Engineer: How does a helical binder grip a surface of exposed hydrophobic side chains and backbone polar groups? The target is a MoaD/ThiS family protein from Anaerolineaceae, and the binder is an 82-residue miniprotein.

Target sequence: MDTIHIKVEFSGLSRILAGANDMQLSISPHETYTDVIRHVAEKYPTLIGNVIDKNKNSLFPSNIFSRDGKTVVQPEQMNDIPRDGETLILLSLLAGG

Starting binder: DDEEEDAILILRELLSQLEFLKRLAKANEDSEGQKASLKKFVRRLYRLFMRAIASVKGGNKTTKEYYPQFISKFDEVMAILA

In silico complex, binder last:
Amino acid sequence: MDTIHIKVEFSGLSRILAGANDMQLSISPHETYTDVIRHVAEKYPTLIGNVIDKNKNSLFPSNIFSRDGKTVVQPEQMNDIPRDGETLILLSLLAGG
Amino acid sequence: DDEEEDAILILRELLSQLEFLKRLAKANEDSEGQKASLKKFVRRLYRLFMRAIASVKGGNKTTKEYYPQFISKFDEVMAILA
Repeated sequence: MDTIHIKVEFSGLSRILAGANDMQLSISPHETYTDVIRHVAEKYPTLIGNVIDKNKNSLFPSNIFSRDGKTVVQPEQMNDIPRDGETLILLSLLAGG
Repeated sequence: DDEEEDAILILRELLSQLEFLKRLAKANEDSEGQKASLKKFVRRLYRLFMRAIASVKGGNKTTKEYYPQFISKFDEVMAILA
């Protein structure tokens, strides 16, 4: 089986806008963290414009992916392939206004 | 009123996010690249907190409750990331 299974957990603004705590995601073994952003935006369009840019390929600066709650996915790692079984925490800083 | 309650929820959420960032900071204290990234993000959180607390009219009670907690934790996190 060549499919990668990951969970994206929503924290802060992303949880509020998605109306969900997480999403399960199955991706091909060629898809990257950038592709994960696209899948998230497709399932939760409310994230576009606040969390995810209009092109569905990057996070606005107040948002990060944390891998398994231990490391931050750096900008240079966005073209890396996630590991099977990984939990990505989409931490979205809550802003007034 | 509803505006003050919304502001309190925002401030509490930002404090919770800072606690999460403290755990990330501890987990990454041996990585200069991760620490540098976390410093930038924690400083962004600081700016958002200051904006939120400044938007609270008549907020002496809210300021007294949340500002010291935040500053104490922020200083703690920045010390880990130093």

Analyst: It has to cover the greasy patches without stranding polar groups that lose their water. Its first two helices lie across the target's strands and the tail around Leu93 and Leu94. Every structure and binding outcome here comes from computation, with no experimental measurement behind it.

Engineer: With the starting binder as the parent sequence, what does Gln17Ser do?

Analyst: Gln17, in the binder's first helix, lies against target Leu91 and Leu93 and hydrogen-bonds to the Ser92 backbone. Serine is predicted to impair binding greatly, so glutamine stays. No reliable bound arrangement emerges; lost reach is a possible cause, but there are no contacts to check.

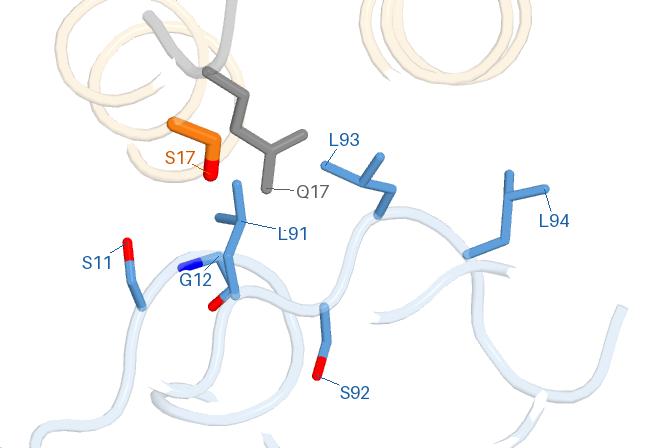
Gln17Ser near target Leu91, Ser92 and Leu93, with the old side chain gray, the new one orange and target residues blue. Each close-up shows one of several predicted models, with close polar atoms joined by dashes; a bond that most other predictions lack is treated as absent in the text.

Engineer: And Glu13Thr, a turn earlier?

Analyst: Binder Glu13 rests on target Leu94. This substitution is predicted to impair binding severely and is dropped. The complex is again too uncertain to read, though a short, β-branched side chain may suit this helical position poorly.

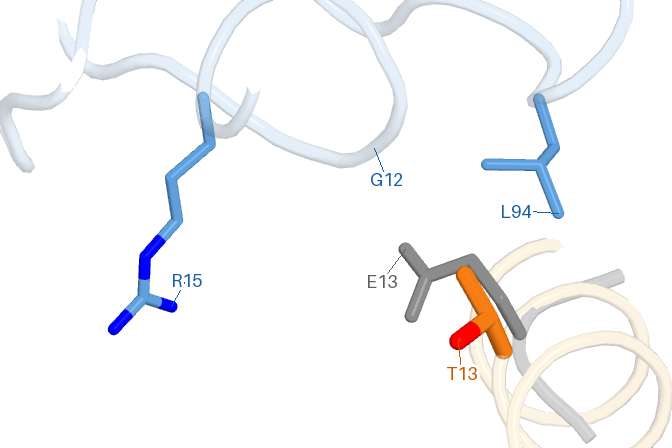
Glu13Thr with target Gly12, Arg15 and Leu94.

Engineer: What about Arg44Leu in the second helix?

Analyst: Binder Arg44 touches target Pro61, Ser62 and Leu93. Leucine is predicted to improve binding greatly, and this variant becomes the parent sequence. It keeps Ser62 and Leu93 while letting go of Pro61. A compact hydrocarbon probably covers Leu93 without the cost of partly burying a charge.

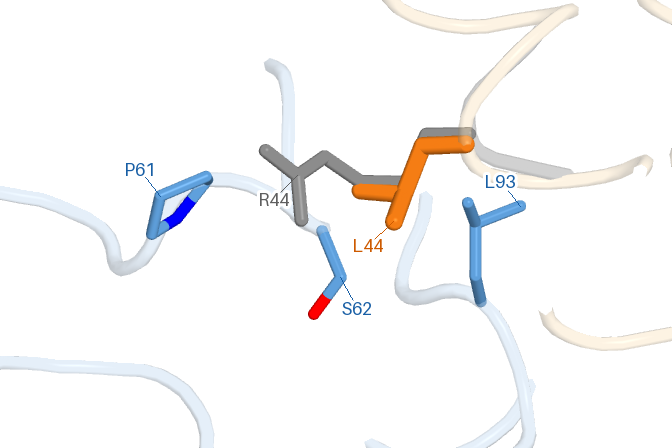
Arg44Leu beside target Pro61, Ser62 and Leu93.

Engineer: How does Leu14Asn fare?

Analyst: In this parent sequence, binder Leu14 only grazes target Leu93 and Leu94. Predicted binding is about the same, so leucine remains. Asparagine brushes Leu94, binder Gln17 loses a hydrogen bond to the Leu94 backbone, and binder Phe20 gains target Gly69. Position 14 seems too peripheral to need a hydrophobic residue.

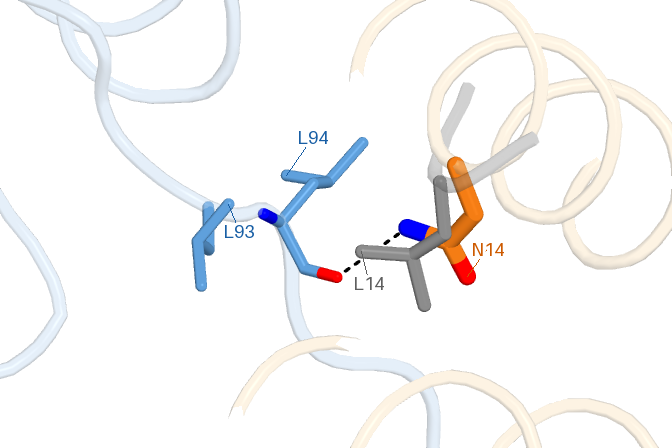
Leu14Asn near target Leu93 and Leu94.

Engineer: What happens with Ser37Thr?

Analyst: Ser37, on the binder's second helix, makes only glancing contact with target Val72 and Gln74. Threonine is predicted to improve binding and joins Leu44 in the parent sequence. It both packs against Gln74 and hydrogen-bonds to it. The added methyl may fill space while orienting the hydroxyl.

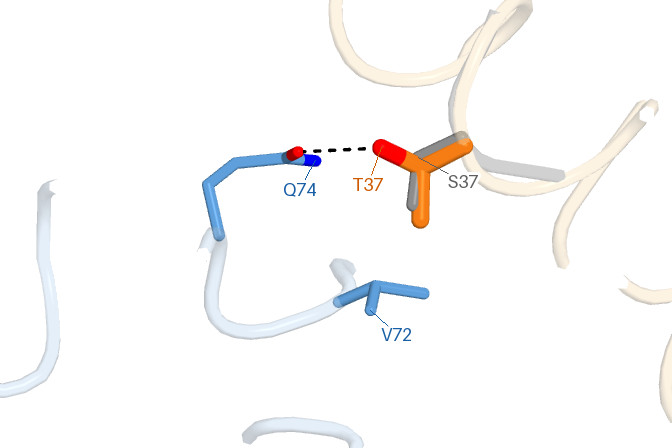
Ser37Thr alongside target Val72 and Gln74.

Engineer: Gln17Asn keeps the amide but removes a methylene. What follows?

Analyst: Binder Gln17 now bonds to the backbone of both Ser92 and Leu94, while contacting Leu91 and Leu93. The variant is predicted to impair binding sharply and is set aside. Asparagine retains the leucine contacts but neither hydrogen bond, and binder Phe41 loses Leu91 and Leu93. The shorter amide may be buried without reaching a partner.

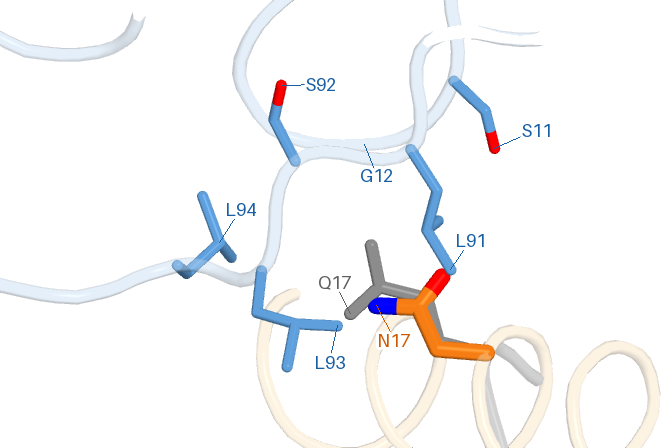
Gln17Asn with target Leu91, Ser92, Leu93 and Leu94.

Engineer: What does Asn28Asp do?

Analyst: Binder Asn28, late in the first helix, hydrogen-bonds to the backbone of target Lys70. Aspartate is predicted to impair binding heavily, so asparagine is kept. The bond disappears, and although some contacts form elsewhere, binder Leu21 and Phe41 lose Leu91, and Leu38 loses Val72. Asparagine probably donates to a backbone carbonyl, which a carboxylate cannot do, even with a lysine nearby.

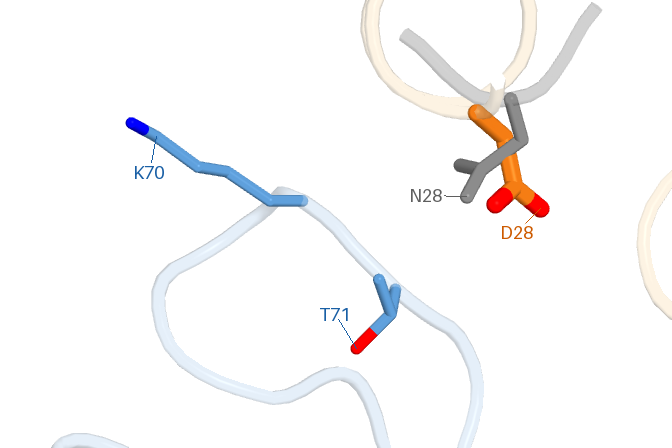
Asn28Asp next to target Lys70 and Thr71.

Engineer: And the charge reversal Asp6Lys?

Analyst: Binder Asp6 has no persistent contact with the target. Predicted binding hardly moves, and the parent sequence stands. Lysine finds no steady partner either, so this charge probably sits too far away to matter.

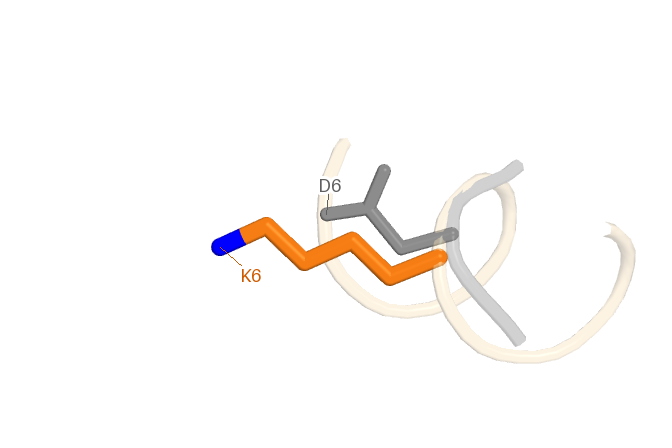
Asp6Lys, with no target residue close enough to draw.

Engineer: What does Gln17Ser do in the current parent sequence?

Analyst: It replaces the glutamine that contacts target Leu91 and Leu93 and bonds to the Ser92 and Leu94 backbone. This time predicted binding is essentially unchanged, and Gln17 is retained. Serine only skims the leucines, while binder Leu9 gains Leu94, Leu24 gains Ser66, and the Gly33 backbone bonds to Gln74. With Leu44 and Thr37 present, the interface may withstand the loss, and serine may be easier to accommodate than an unpaired asparagine amide.

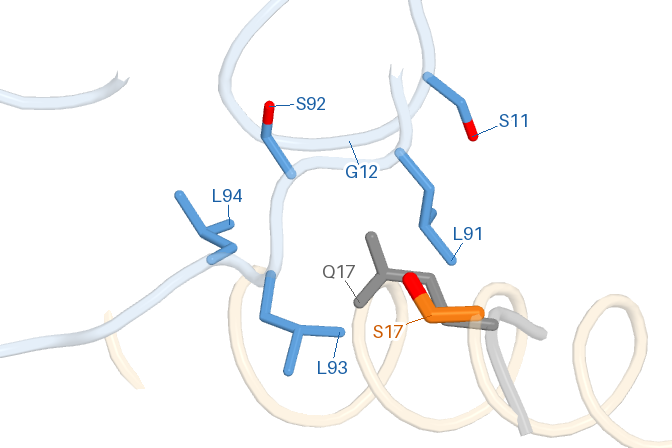
Gln17Ser among target Leu91, Ser92, Leu93 and Leu94.

Engineer: And Leu14Asn with Thr37 in place?

Analyst: Binder Leu14 has just a faint contact with target Leu94. The prediction shows no real change in binding, and the substitution is not adopted. Asparagine bonds to the Leu94 backbone as binder Gln17 loses its own bond there. That looks like an even trade, despite new contacts from binder Ile10 and Gly33.

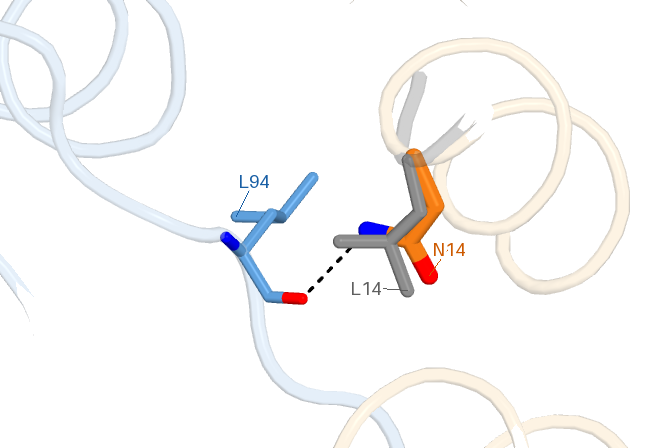
Leu14Asn beside target Leu94.

Engineer: How does Leu48Phe behave?

Analyst: Leu48, on the binder's second helix, sits against target Leu93 and Ala95. Predicted binding stays level, so leucine remains. The ring adds Ser62 and Leu94, but binder Gln17 loses its Leu94 bond. There seems to be room for the bulk, with no net return.

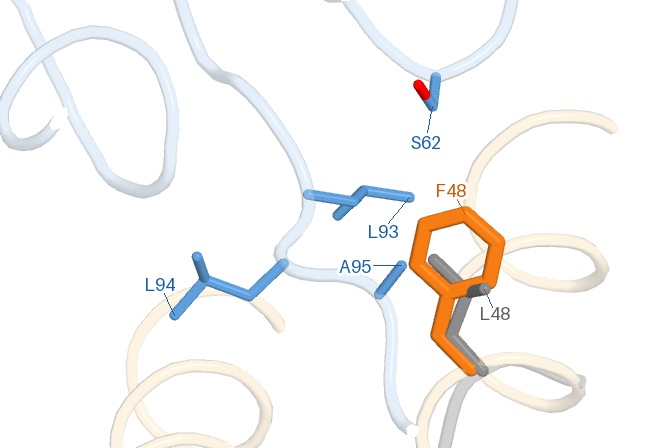
Leu48Phe with target Ser62, Leu93, Leu94 and Ala95.

Engineer: What about going smaller, with Leu48Ala?

Analyst: That trims the same side chain covering target Leu93 and Ala95. It is predicted to impair binding greatly and is discarded. Alanine reaches only Ala95; binder Leu44 also loses Leu93, and Leu38 loses Val72. Taken with the phenylalanine, this suggests that position 48 needs enough hydrophobic bulk to cover Leu93.

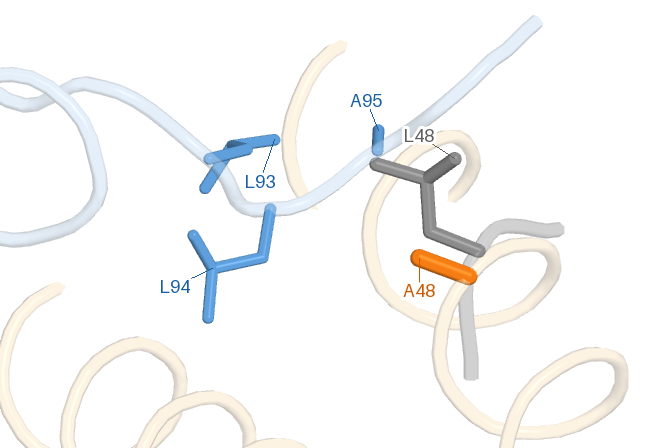
Leu48Ala near target Leu93, Leu94 and Ala95.

Engineer: What does Phe20Leu do?

Analyst: Phe20, in the binder's first helix, spreads over target Ser66, Gly69, Ile89 and Leu91. Leucine is predicted to impair binding, so the ring stays. Only the Leu91 contact survives, suggesting that this patch needs the breadth of an aromatic side chain.

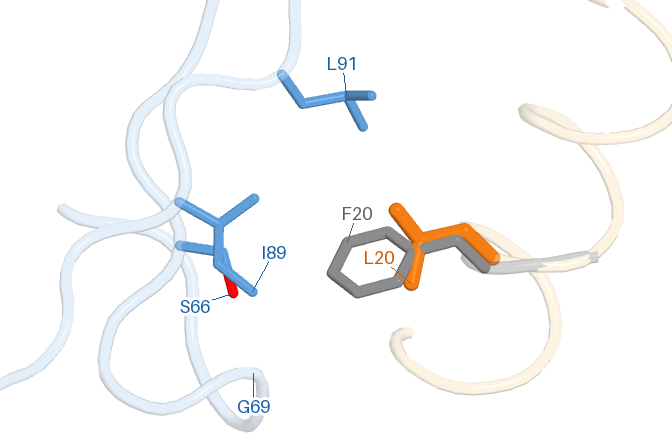
Phe20Leu against target Ser66, Gly69, Ile89 and Leu91.

Engineer: And Leu44Trp?

Analyst: Binder Leu44 contacts target Ser62 and Leu93. Tryptophan is predicted to impair binding substantially, and leucine holds its place. The indole touches the same residues, but binder Ile10 loses Leu94, Gln17 loses its Leu94 bond, and Leu38 loses Val72. Its bulk probably shifts the helices, so size appears to matter here as well as hydrophobicity.

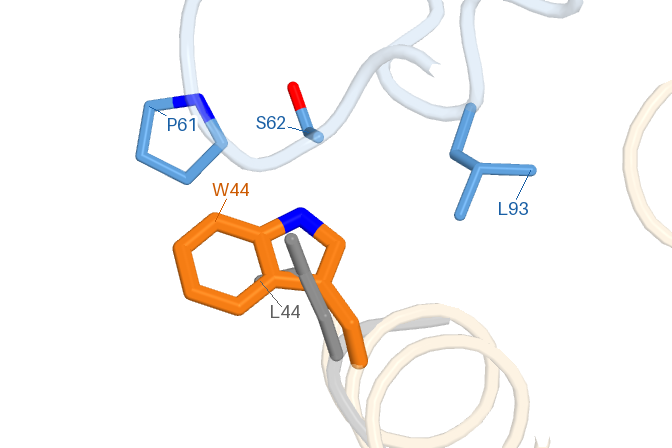
Leu44Trp with target Pro61, Ser62 and Leu93.

Engineer: What comes of Phe41Gln?

Analyst: Phe41, on the binder's second helix, contacts target Ser62, Asn63, Ile64, Leu91 and Leu93. Binding is predicted to be about the same, and the parent sequence keeps phenylalanine. Glutamine retains only Ile64 and binder Leu44 loses Leu93, while Leu14 gains Leu94 and Thr37 gains Val72. The contacts do not readily explain this tolerance.

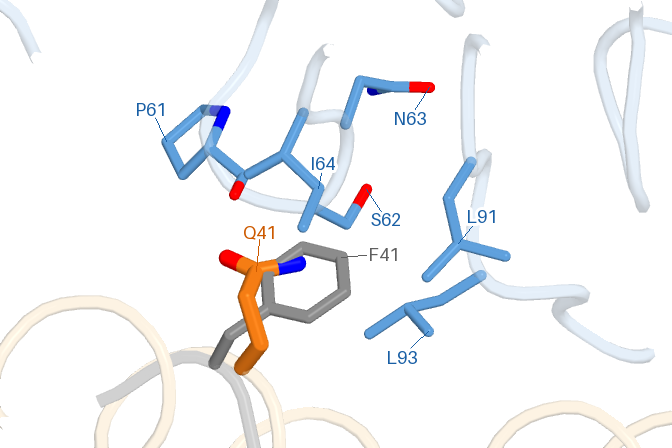
Phe41Gln among target Ser62, Asn63, Ile64, Leu91 and Leu93.

Engineer: How about Glu13Met?

Analyst: Binder Glu13 still leans on target Leu94. Methionine is predicted to impair binding severely and is not kept. It holds Leu94 and adds Gly12 and Ile16, so lost packing is no explanation. Both threonine and methionine remove a negative charge near target Arg15, which might matter, although no salt bridge is seen.

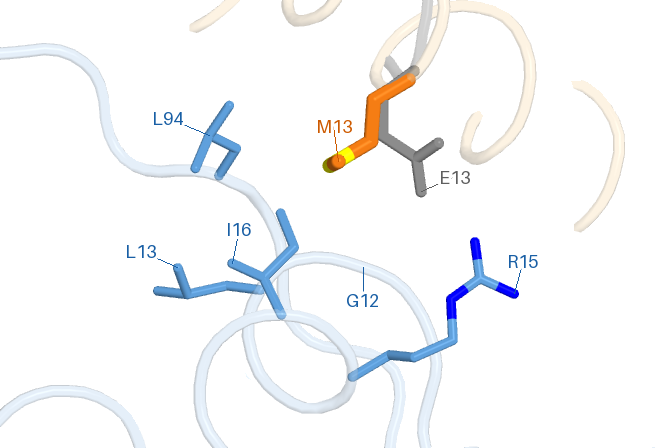
Glu13Met near target Gly12, Arg15, Ile16 and Leu94.

Engineer: What does Arg51Lys do?

Analyst: Binder Arg51, in the second helix, just brushes target Gly96. Lysine leaves predicted binding much as it is, so arginine stays. It lightly touches Gly96 and Gly97, and keeping the charge at this fringe probably changes little.

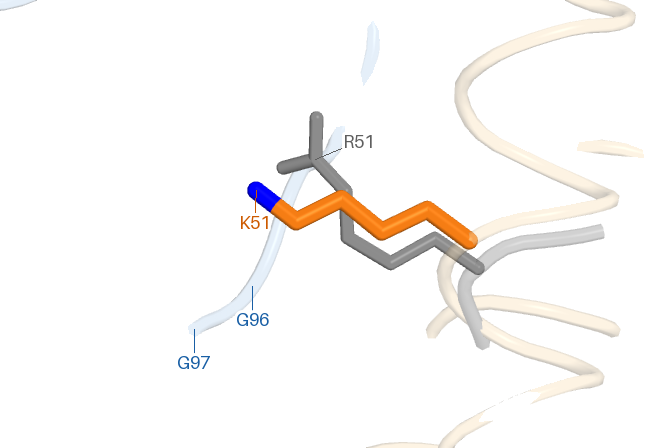
Arg51Lys beside target Gly96 and Gly97.

Engineer: Which design comes out best overall?

Analyst: Ser37Thr+Arg44Leu, which is predicted to improve binding greatly over the start and has a confidently modelled interface.

Final binder: DDEEEDAILILRELLSQLEFLKRLAKANEDSEGQKATLKKFVRLLYRLFMRAIASVKGGNKTTKEYYPQFISKFDEVMAILA

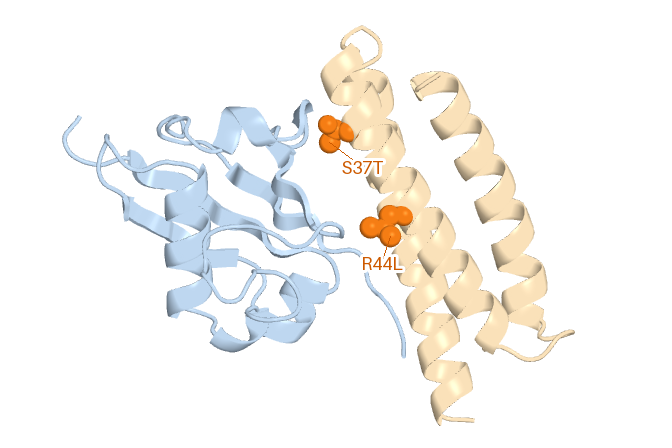
The final complex, with the target pale blue, the binder pale orange and the side chains of Thr37 and Leu44 as orange spheres.

Engineer: So what does this target want from a binder?

Analyst: The predictions favor well-fitted hydrophobic cover for the target's Leu91 and Leu93. On the binder, that means an aromatic ring at 20, leucine at 44, and leucine or phenylalanine at 48. Around that patch, they favor Asn28 bonding to the Lys70 backbone, Thr37 engaging Gln74, and glutamate at 13. Gln17 reaches the target's backbone, though serine is tolerated once Leu44 and Thr37 are present.

Binder positions 6, 14 and 51 accept the substitutions tried, as does 41 despite its broad contact. The predictions argue against arginine or tryptophan at 44, alanine at 48, leucine at 20, aspartate at 28, asparagine at 17, and threonine or methionine at 13.